# Side-chain swaps in an antibody against a CarD C-terminal domain-containing protein

The target is a CarD C-terminal domain-containing protein from Gammaproteobacteria: MSAKEAREIINHLKKWQGKLSGKWKVRATANQATIDKGDPFGYAELVKGLSVMQEQITLSATDRKHLNHGIEFLCEELADALGKTHDRVRQIIDKATASQPTVA

The starting antibody Fv, with its heavy chain (HC) and light chain (LC) each numbered sequentially: VH: EVQLLESGGGLVQPGGSLRLSCAASGFTISDYFMSWVRQAPGKGLEWVSSIILEDGKTYYADSVKGRFTISRDNSKNTLYLQMNSLRAEDTAVYYCARFASYDEPNYNAMAVWGQGTTVTVSS VL: QAVLTQPASLSASPGASASLTCTLRSGINVGRKIIYWYQQKPGSPPQYLLRYNSDSDKQQGSGVPSRFSGSKDASANAGILLISGLQSEDEADYYCMIYHRNAHVFGGGTKLTVL

Folding the sequences together gives this model.
Amino acid sequence: MSAKEAREIINHLKKWQGKLSGKWKVRATANQATIDKGDPFGYAELVKGLSVMQEQITLSATDRKHLNHGIEFLCEELADALGKTHDRVRQIIDKATASQPTVA
Amino acid sequence: EVQLLESGGGLVQPGGSLRLSCAASGFTISDYFMSWVRQAPGKGLEWVSSIILEDGKTYYADSVKGRFTISRDNSKNTLYLQMNSLRAEDTAVYYCARFASYDEPNYNAMAVWGQGTTVTVSS
Amino acid sequence: QAVLTQPASLSASPGASASLTCTLRSGINVGRKIIYWYQQKPGSPPQYLLRYNSDSDKQQGSGVPSRFSGSKDASANAGILLISGLQSEDEADYYCMIYHRNAHVFGGGTKLTVL
Repeated sequence: MSAKEAREIINHLKKWQGKLSGKWKVRATANQATIDKGDPFGYAELVKGLSVMQEQITLSATDRKHLNHGIEFLCEELADALGKTHDRVRQIIDKATASQPTVA
Repeated sequence: EVQLLESGGGLVQPGGSLRLSCAASGFTISDYFMSWVRQAPGKGLEWVSSIILEDGKTYYADSVKGRFTISRDNSKNTLYLQMNSLRAEDTAVYYCARFASYDEPNYNAMAVWGQGTTVTVSS
Repeated sequence: QAVLTQPASLSASPGASASLTCTLRSGINVGRKIIYWYQQKPGSPPQYLLRYNSDSDKQQGSGVPSRFSGSKDASANAGILLISGLQSEDEADYYCMIYHRNAHVFGGGTKLTVL
């Protein structure tokens, strides 16, 4: 992907406010479908949704696998696109997911 | 009919060991997050430990880390709490609790509780 | 510096409302936490009442009357359990709980007396 697309994905991580299903099997099926599609914006939504959820509840084994896979995918794609190390990109991802506004 | 039945409580001296059991019926224990929660006499609730579904990852309160071990035996549909190096402050009623399943709308609430088993640690 | 702080006791009259607070420690934002509520009567295990995250993300426990409801007070950094139309059977201990840093954390509990 281009550096422009990479910056758009990082912005999507910051601003996306959608919710994943609270029902584990529904969530696992939807997230697996997102992984199978390979769309970086879908991965961003998956990573944001599970990262927020991880602050609020204990994640299942499947959720943890999907989150780790999504983070690894984004780290690889963004590191190549931005010419940065995986560690630096991981810090960018962590900051972007933490920038969700508090519920009013 | 969903039920949790704790057993294995009793009187034990400081430094001793005890294993608590929680027999589950009406559901498969490995499909749910399971916890031990304790309540000292006249005191509030304190979470002790959890084991999560699928891979069996475990979590512990700081007050019991290194002394207590949560486990399950899926073939017996039973949750365990191995308690070592017991102290007077471990004296409590110990409850087994099941979190809501992922098939229910109230996931991650401790929705099903046993009646508890009493552990007394005194010299 | 308890993670959750609840008043030790609260009294209210039959038919009135009681508002039970669960205040989070500075540095933990109530807006980012789901608040779970439990009721415990003497000699019995706790019973799940409800959870509240937002008006669009909340849930009543099975068989829990609609007169029990949850909310948040962002300015006080607190979860709120409201019990309206108080009945004598509502006399119990009430605990809030959150998930925080790989732990389930209970408040100290509030003893509700219905006089």

All structures and binding effects described here are predicted by computation, not measured.

## 1. LC I34V + LC Y36F

LC Ile34, in CDR-L1, rests against target Gln56, while LC Tyr36 grazes target Gln56 and Ile57. With both side chains trimmed, predicted binding is about the same, and the starting design remains the parent sequence.

Valine and phenylalanine both still reach Gln56, suggesting that the removed methyl and hydroxyl groups contribute little.

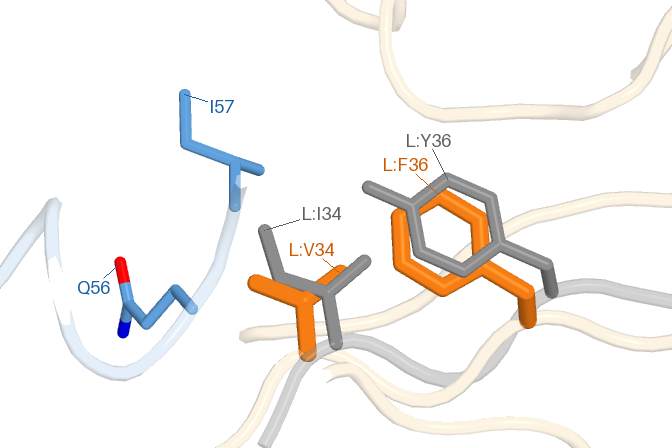
LC I34V + LC Y36F beside target Gln56 and Ile57, with old side chains gray, new ones orange and target residues blue. In every panel, a dashed line is a polar contact in that particular model; the text counts only contacts that most of the models share.

## 2. HC I52D + LC Y99N

HC Ile52, in CDR-H2, brushes target Thr58 through Ala61 and Arg64. LC Tyr99, in CDR-L3, lies across target Gln56, Ile57 and Thr58. Predicted binding is stronger, so this variant becomes the parent sequence.

HC Asp52 forms a salt bridge with Arg64 and a hydrogen bond to the Ala61 backbone. LC Asn99 stays against Gln56 and Ile57 and hydrogen-bonds to Thr58. These polar pairings may outweigh losses nearby, including HC Leu53's contact with target Trp24, though neither swap can be credited alone.

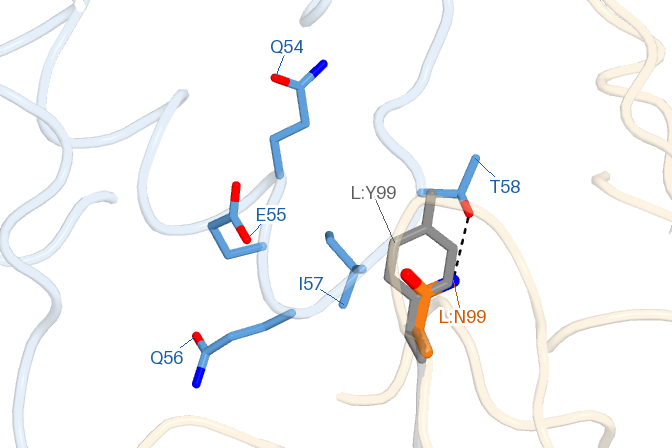
LC Y99N with target Gln54 through Thr58.

## 3. HC F33L + HC L53F

HC Phe33, in CDR-H1, sits against target Thr58, Leu59 and Ser60, whereas HC Leu53, in CDR-H2, now lacks a stable partner. Exchanging the two residue types gives stronger predicted binding, and both swaps carry forward.

HC Leu33 only skims Thr58, but HC Phe53 settles onto target Trp24 and Ser60. Neighboring HC Glu54 gains contact with Trp24 and hydrogen bonds to target Ser60 and the Ala61 backbone, while HC Asp52 loses its salt bridge and hydrogen bond. An aromatic ring may be more useful beside the tryptophan's broad surface than in CDR-H1.

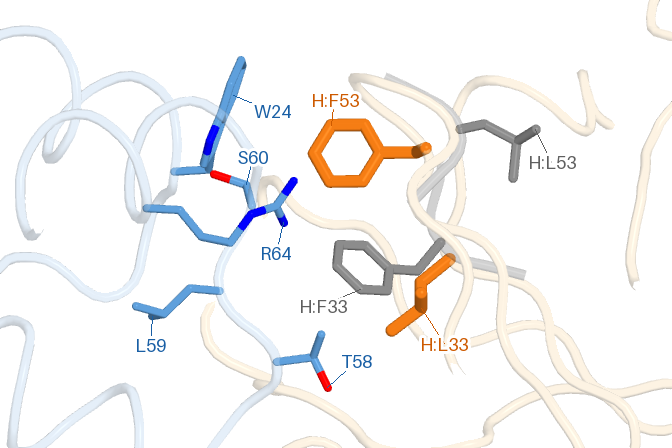
HC F33L + HC L53F with target Trp24, Thr58, Leu59, Ser60 and Arg64.

## 4. LC G31M + LC Y36F

In CDR-L1, LC Gly31 hydrogen-bonds through its backbone to target Thr102, and LC Tyr36 lies at the edge of target Gln56 and Ile57. Predicted binding hardly changes, so the parent sequence stays.

LC Met31 leans on Thr102 in place of the hydrogen bond. LC Asn99 gains a bond to the target backbone and LC Arg32 loses one, so the trades may cancel.

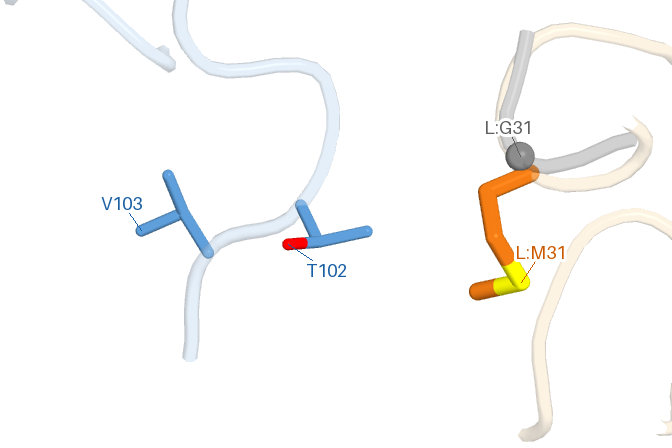
LC G31M with target Thr102 and Val103.

## 5. HC D103E + LC N53Q

Both swaps lengthen a side chain by one carbon. HC Asp103, in CDR-H3, contacts target Lys25, and LC Asn53, in CDR-L2, just reaches target Gln56 and Thr102. The variant matches the parent sequence in predicted binding and is not kept.

LC Gln53 hydrogen-bonds to Thr102, but HC Glu103 leaves Lys25 and only grazes target Lys23. The extra reach appears to rearrange contacts without net benefit.

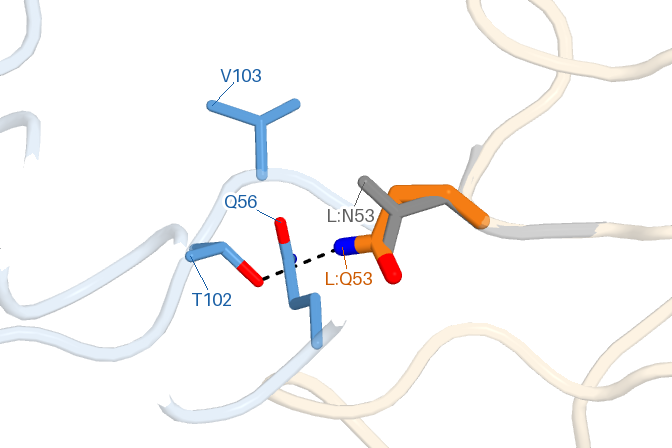
LC N53Q with target Gln56, Thr102 and Val103.

## 6. HC Y59F + LC N53E

HC Tyr59, in CDR-H2, rests on target Thr58 and hydrogen-bonds to target Arg64. LC Asn53 sits lightly against target Gln56 and Thr102. Predicted binding is essentially level, and neither swap is retained.

HC Phe59 keeps the Thr58 contact but lacks the hydroxyl for Arg64. LC Glu53 forms a salt bridge with target Lys19, perhaps offset by that loss and by hydrogen bonds lost from LC Gly31 and LC Arg32.

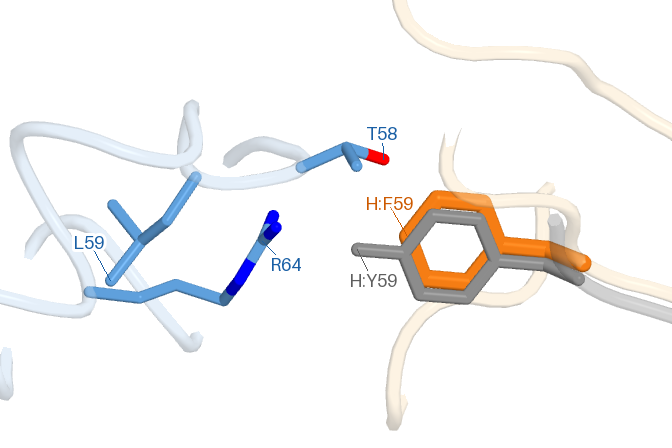
HC Y59F with target Thr58, Leu59 and Arg64.

## 7. HC F53H + HC Y59Q

HC Phe53 lies against target Trp24 and Ser60, and HC Tyr59 engages target Thr58 and Arg64. With more polar residues at both positions, predicted binding is far weaker. The parent sequence stands.

Neither replacement holds a lasting contact. Hydrogen bonds disappear in both chains, and HC Lys57 ends up near the like charge of Arg64. Losing the aromatic surfaces probably loosens CDR-H2 against the target, though each swap's share is unknown.

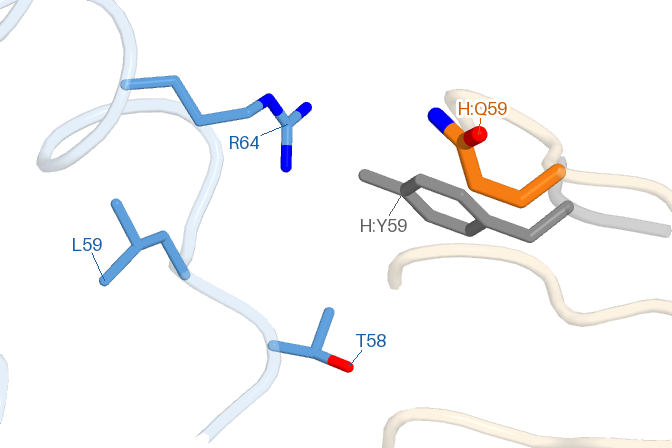
HC Y59Q with target Thr58, Leu59 and Arg64.

## 8. HC Y107W + LC K33R

HC Tyr107, in CDR-H3, presses against target Met53 and Ile57. LC Lys33, in CDR-L1, hydrogen-bonds to the backbone of target Glu55. Enlarging both makes predicted binding weaker, and the variant is dropped.

LC Arg33 trades the backbone bond for a salt bridge with Glu55, and HC Trp107 keeps Ile57 but loses Met53. LC Asn99 shifts its hydrogen bond from target Thr58 to the Ile57 backbone. The larger residues may disturb the fit more than a salt bridge can repay.

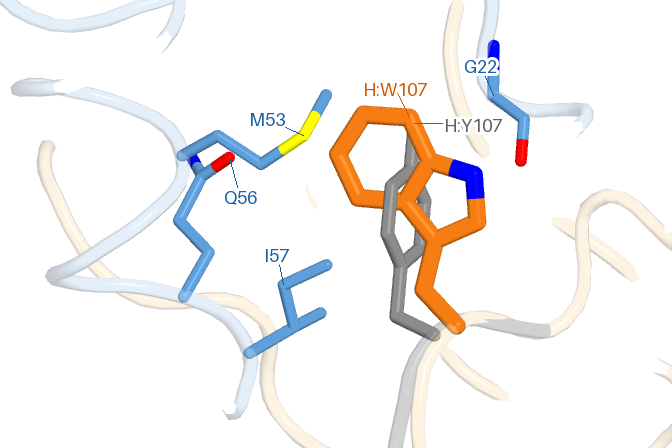
HC Y107W with target Gly22, Met53, Gln56 and Ile57.

## 9. HC D103L + LC N102P

HC Asp103 lies against target Lys25, while LC Asn102, in CDR-L3, has a glancing contact with target Thr58. Predicted binding comes out weaker, leaving the parent sequence in place.

HC Leu103 only brushes target Lys23, LC Pro102 has no consistent partner, and LC Asn99 again exchanges Thr58 for the target Ile57 backbone. Proline may distort CDR-L3, or leucine may suit the lysine-rich patch poorly.

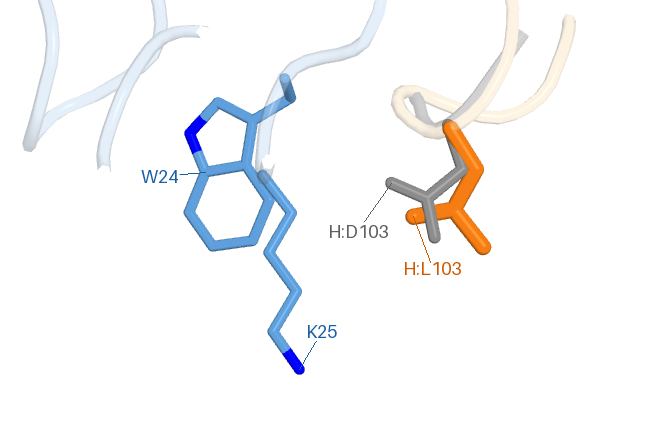
HC D103L with target Trp24 and Lys25.

## 10. HC Y59F + HC Y102Q

HC Tyr59 contacts target Thr58 and Arg64, and HC Tyr102, in CDR-H3, leans on target Trp24. Swapping both leaves predicted binding about unchanged, so the parent sequence is kept.

HC Phe59 still meets Thr58, again suggesting that the hydroxyl is dispensable. HC Gln102 makes a backbone-to-backbone hydrogen bond with Trp24. That bond needs no aromatic ring, which may explain the tolerance.

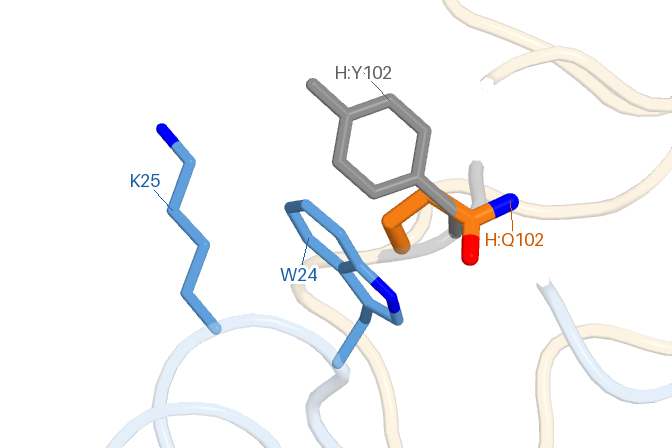
HC Y102Q with target Trp24 and Lys25.

## 11. HC F53T + HC K57E

Within CDR-H2, HC Phe53 contacts target Trp24 and Ser60, and HC Lys57 lies alongside target Arg64. This pair has far weaker predicted binding and is set aside.

HC Thr53 loses touch with the target, and HC Glu57 scarcely reaches Arg64 despite its complementary charge. LC Arg32 also loses its salt bridge to target Glu55. As in variant 7, a large drop accompanies the removal of HC Phe53, which implicates that ring, although neither variant isolates it.

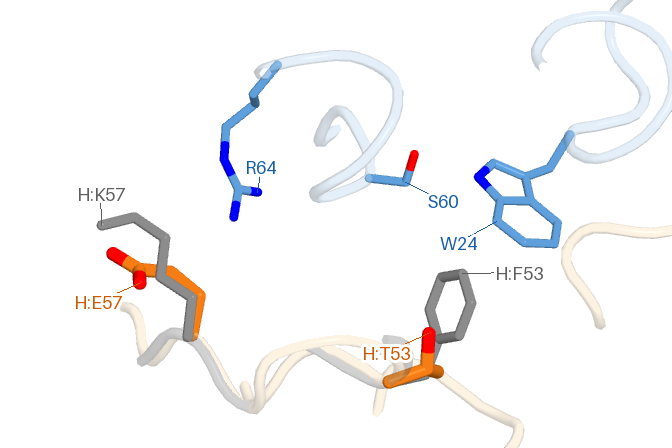
HC F53T + HC K57E with target Trp24, Ser60 and Arg64.

## 12. HC E104N + LC V30W

HC Glu104, in CDR-H3, skims target Gly22, and LC Val30, in CDR-L1, makes no persistent target contact. Predicted binding holds steady, and neither swap carries forward.

HC Asn104 remains at the fringe of Gly22, and LC Trp30 finds no partner despite its size. Both positions seem peripheral.

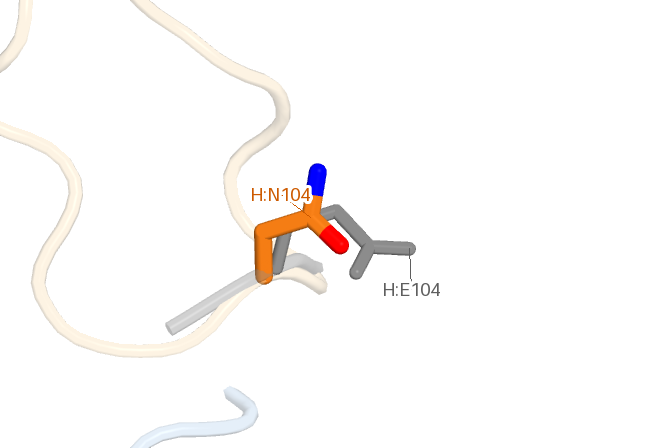
HC E104N, with no target residue near enough to draw.

## 13. HC D103N + LC N53D

HC Asp103, against target Lys25, gives up its negative charge, while LC Asn53, bordering target Gln56 and Thr102, acquires one. The result is stronger predicted binding and a new parent sequence.

LC Asp53 forms a salt bridge with target Lys19 and a hydrogen bond to Gln56, whereas HC Asn103 only brushes target Lys23 through Lys25. Glutamate also reaches Lys19 in variant 6 without a net gain, so the bridge alone is an incomplete explanation. The shorter aspartate may benefit from engaging Gln56 too, and the HC swap may contribute.

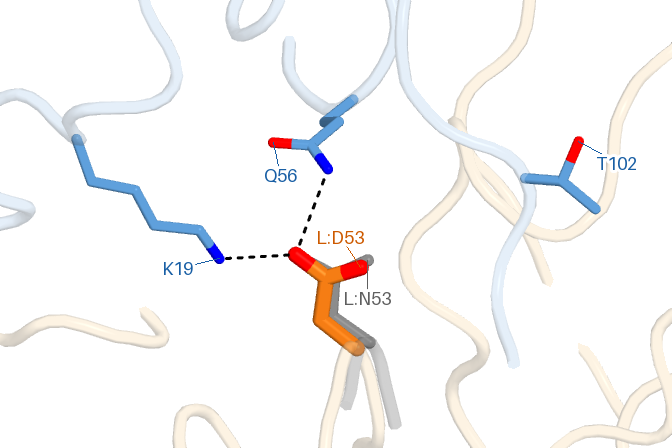
LC N53D with target Lys19, Gln56 and Thr102.

## 14. HC E54L + HC E104M

HC Glu54, in CDR-H2, touches target Trp24 and hydrogen-bonds to target Ser60, Thr62 and the backbone of Ala61 and Thr62. HC Glu104 grazes target Gly22 and Lys23. With both made hydrophobic, predicted binding is far weaker, and the parent sequence stays.

HC Leu54 still contacts Trp24 and Ala61, but its side chain cannot hydrogen-bond. HC Met104 stays marginal, and HC Tyr102 loses its backbone bond to Trp24. Since HC position 104 tolerates a swap in variant 12, the lost Glu54 network is the likelier cause. A carboxylate suits the start of a helix, as at Ala61 and Thr62, where backbone NH groups are exposed.

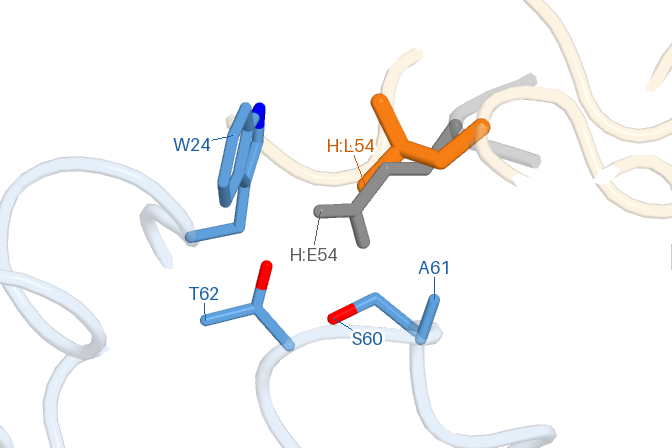
HC E54L with target Trp24, Ser60, Ala61 and Thr62.

## What this target wants from a binder

Variant 13 is the best overall, with far stronger predicted binding than the start. It carries HC F33L + HC I52D + HC L53F + HC D103N + LC N53D + LC Y99N.

Its sequence is: VH: EVQLLESGGGLVQPGGSLRLSCAASGFTISDYLMSWVRQAPGKGLEWVSSIDFEDGKTYYADSVKGRFTISRDNSKNTLYLQMNSLRAEDTAVYYCARFASYNEPNYNAMAVWGQGTTVTVSS VL: QAVLTQPASLSASPGASASLTCTLRSGINVGRKIIYWYQQKPGSPPQYLLRYDSDSDKQQGSGVPSRFSGSKDASANAGILLISGLQSEDEADYYCMINHRNAHVFGGGTKLTVL

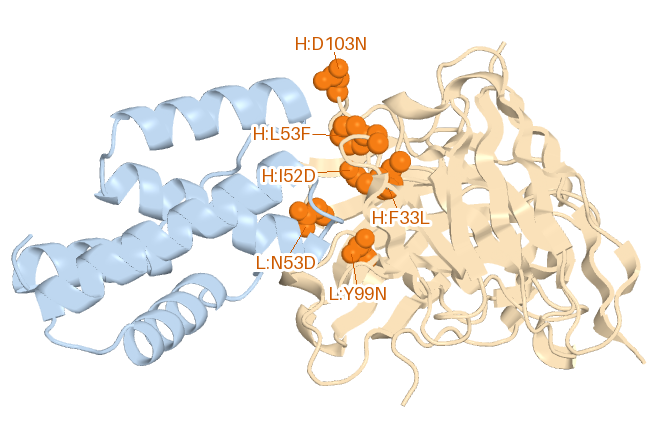
The final complex, with the target pale blue, the binder pale orange and side chains that differ from the start as orange spheres.

Because swaps come in pairs, single-position preferences are inferences. In CDR-H2, the predictions favor the phenyl ring of HC Phe53 against target Trp24, the carboxylate of HC Glu54 at target Ser60 through Thr62, and an aromatic ring at HC 59 over target Thr58. In the light chain, they favor short polar side chains: LC Asp53 between target Lys19 and Gln56, and LC Asn99 beside Thr58. Modelled salt bridges also join HC Asp55 to target Arg64, LC Arg32 to target Glu55 and LC Asp57 to Lys19, though no swap tests them directly.

The predictions argue most against small or polar residues at HC 53 and a hydrophobic one at HC 54. They also disfavor enlarging HC Tyr107 and LC Lys33 together, or combining leucine at HC 103 with proline at LC 102.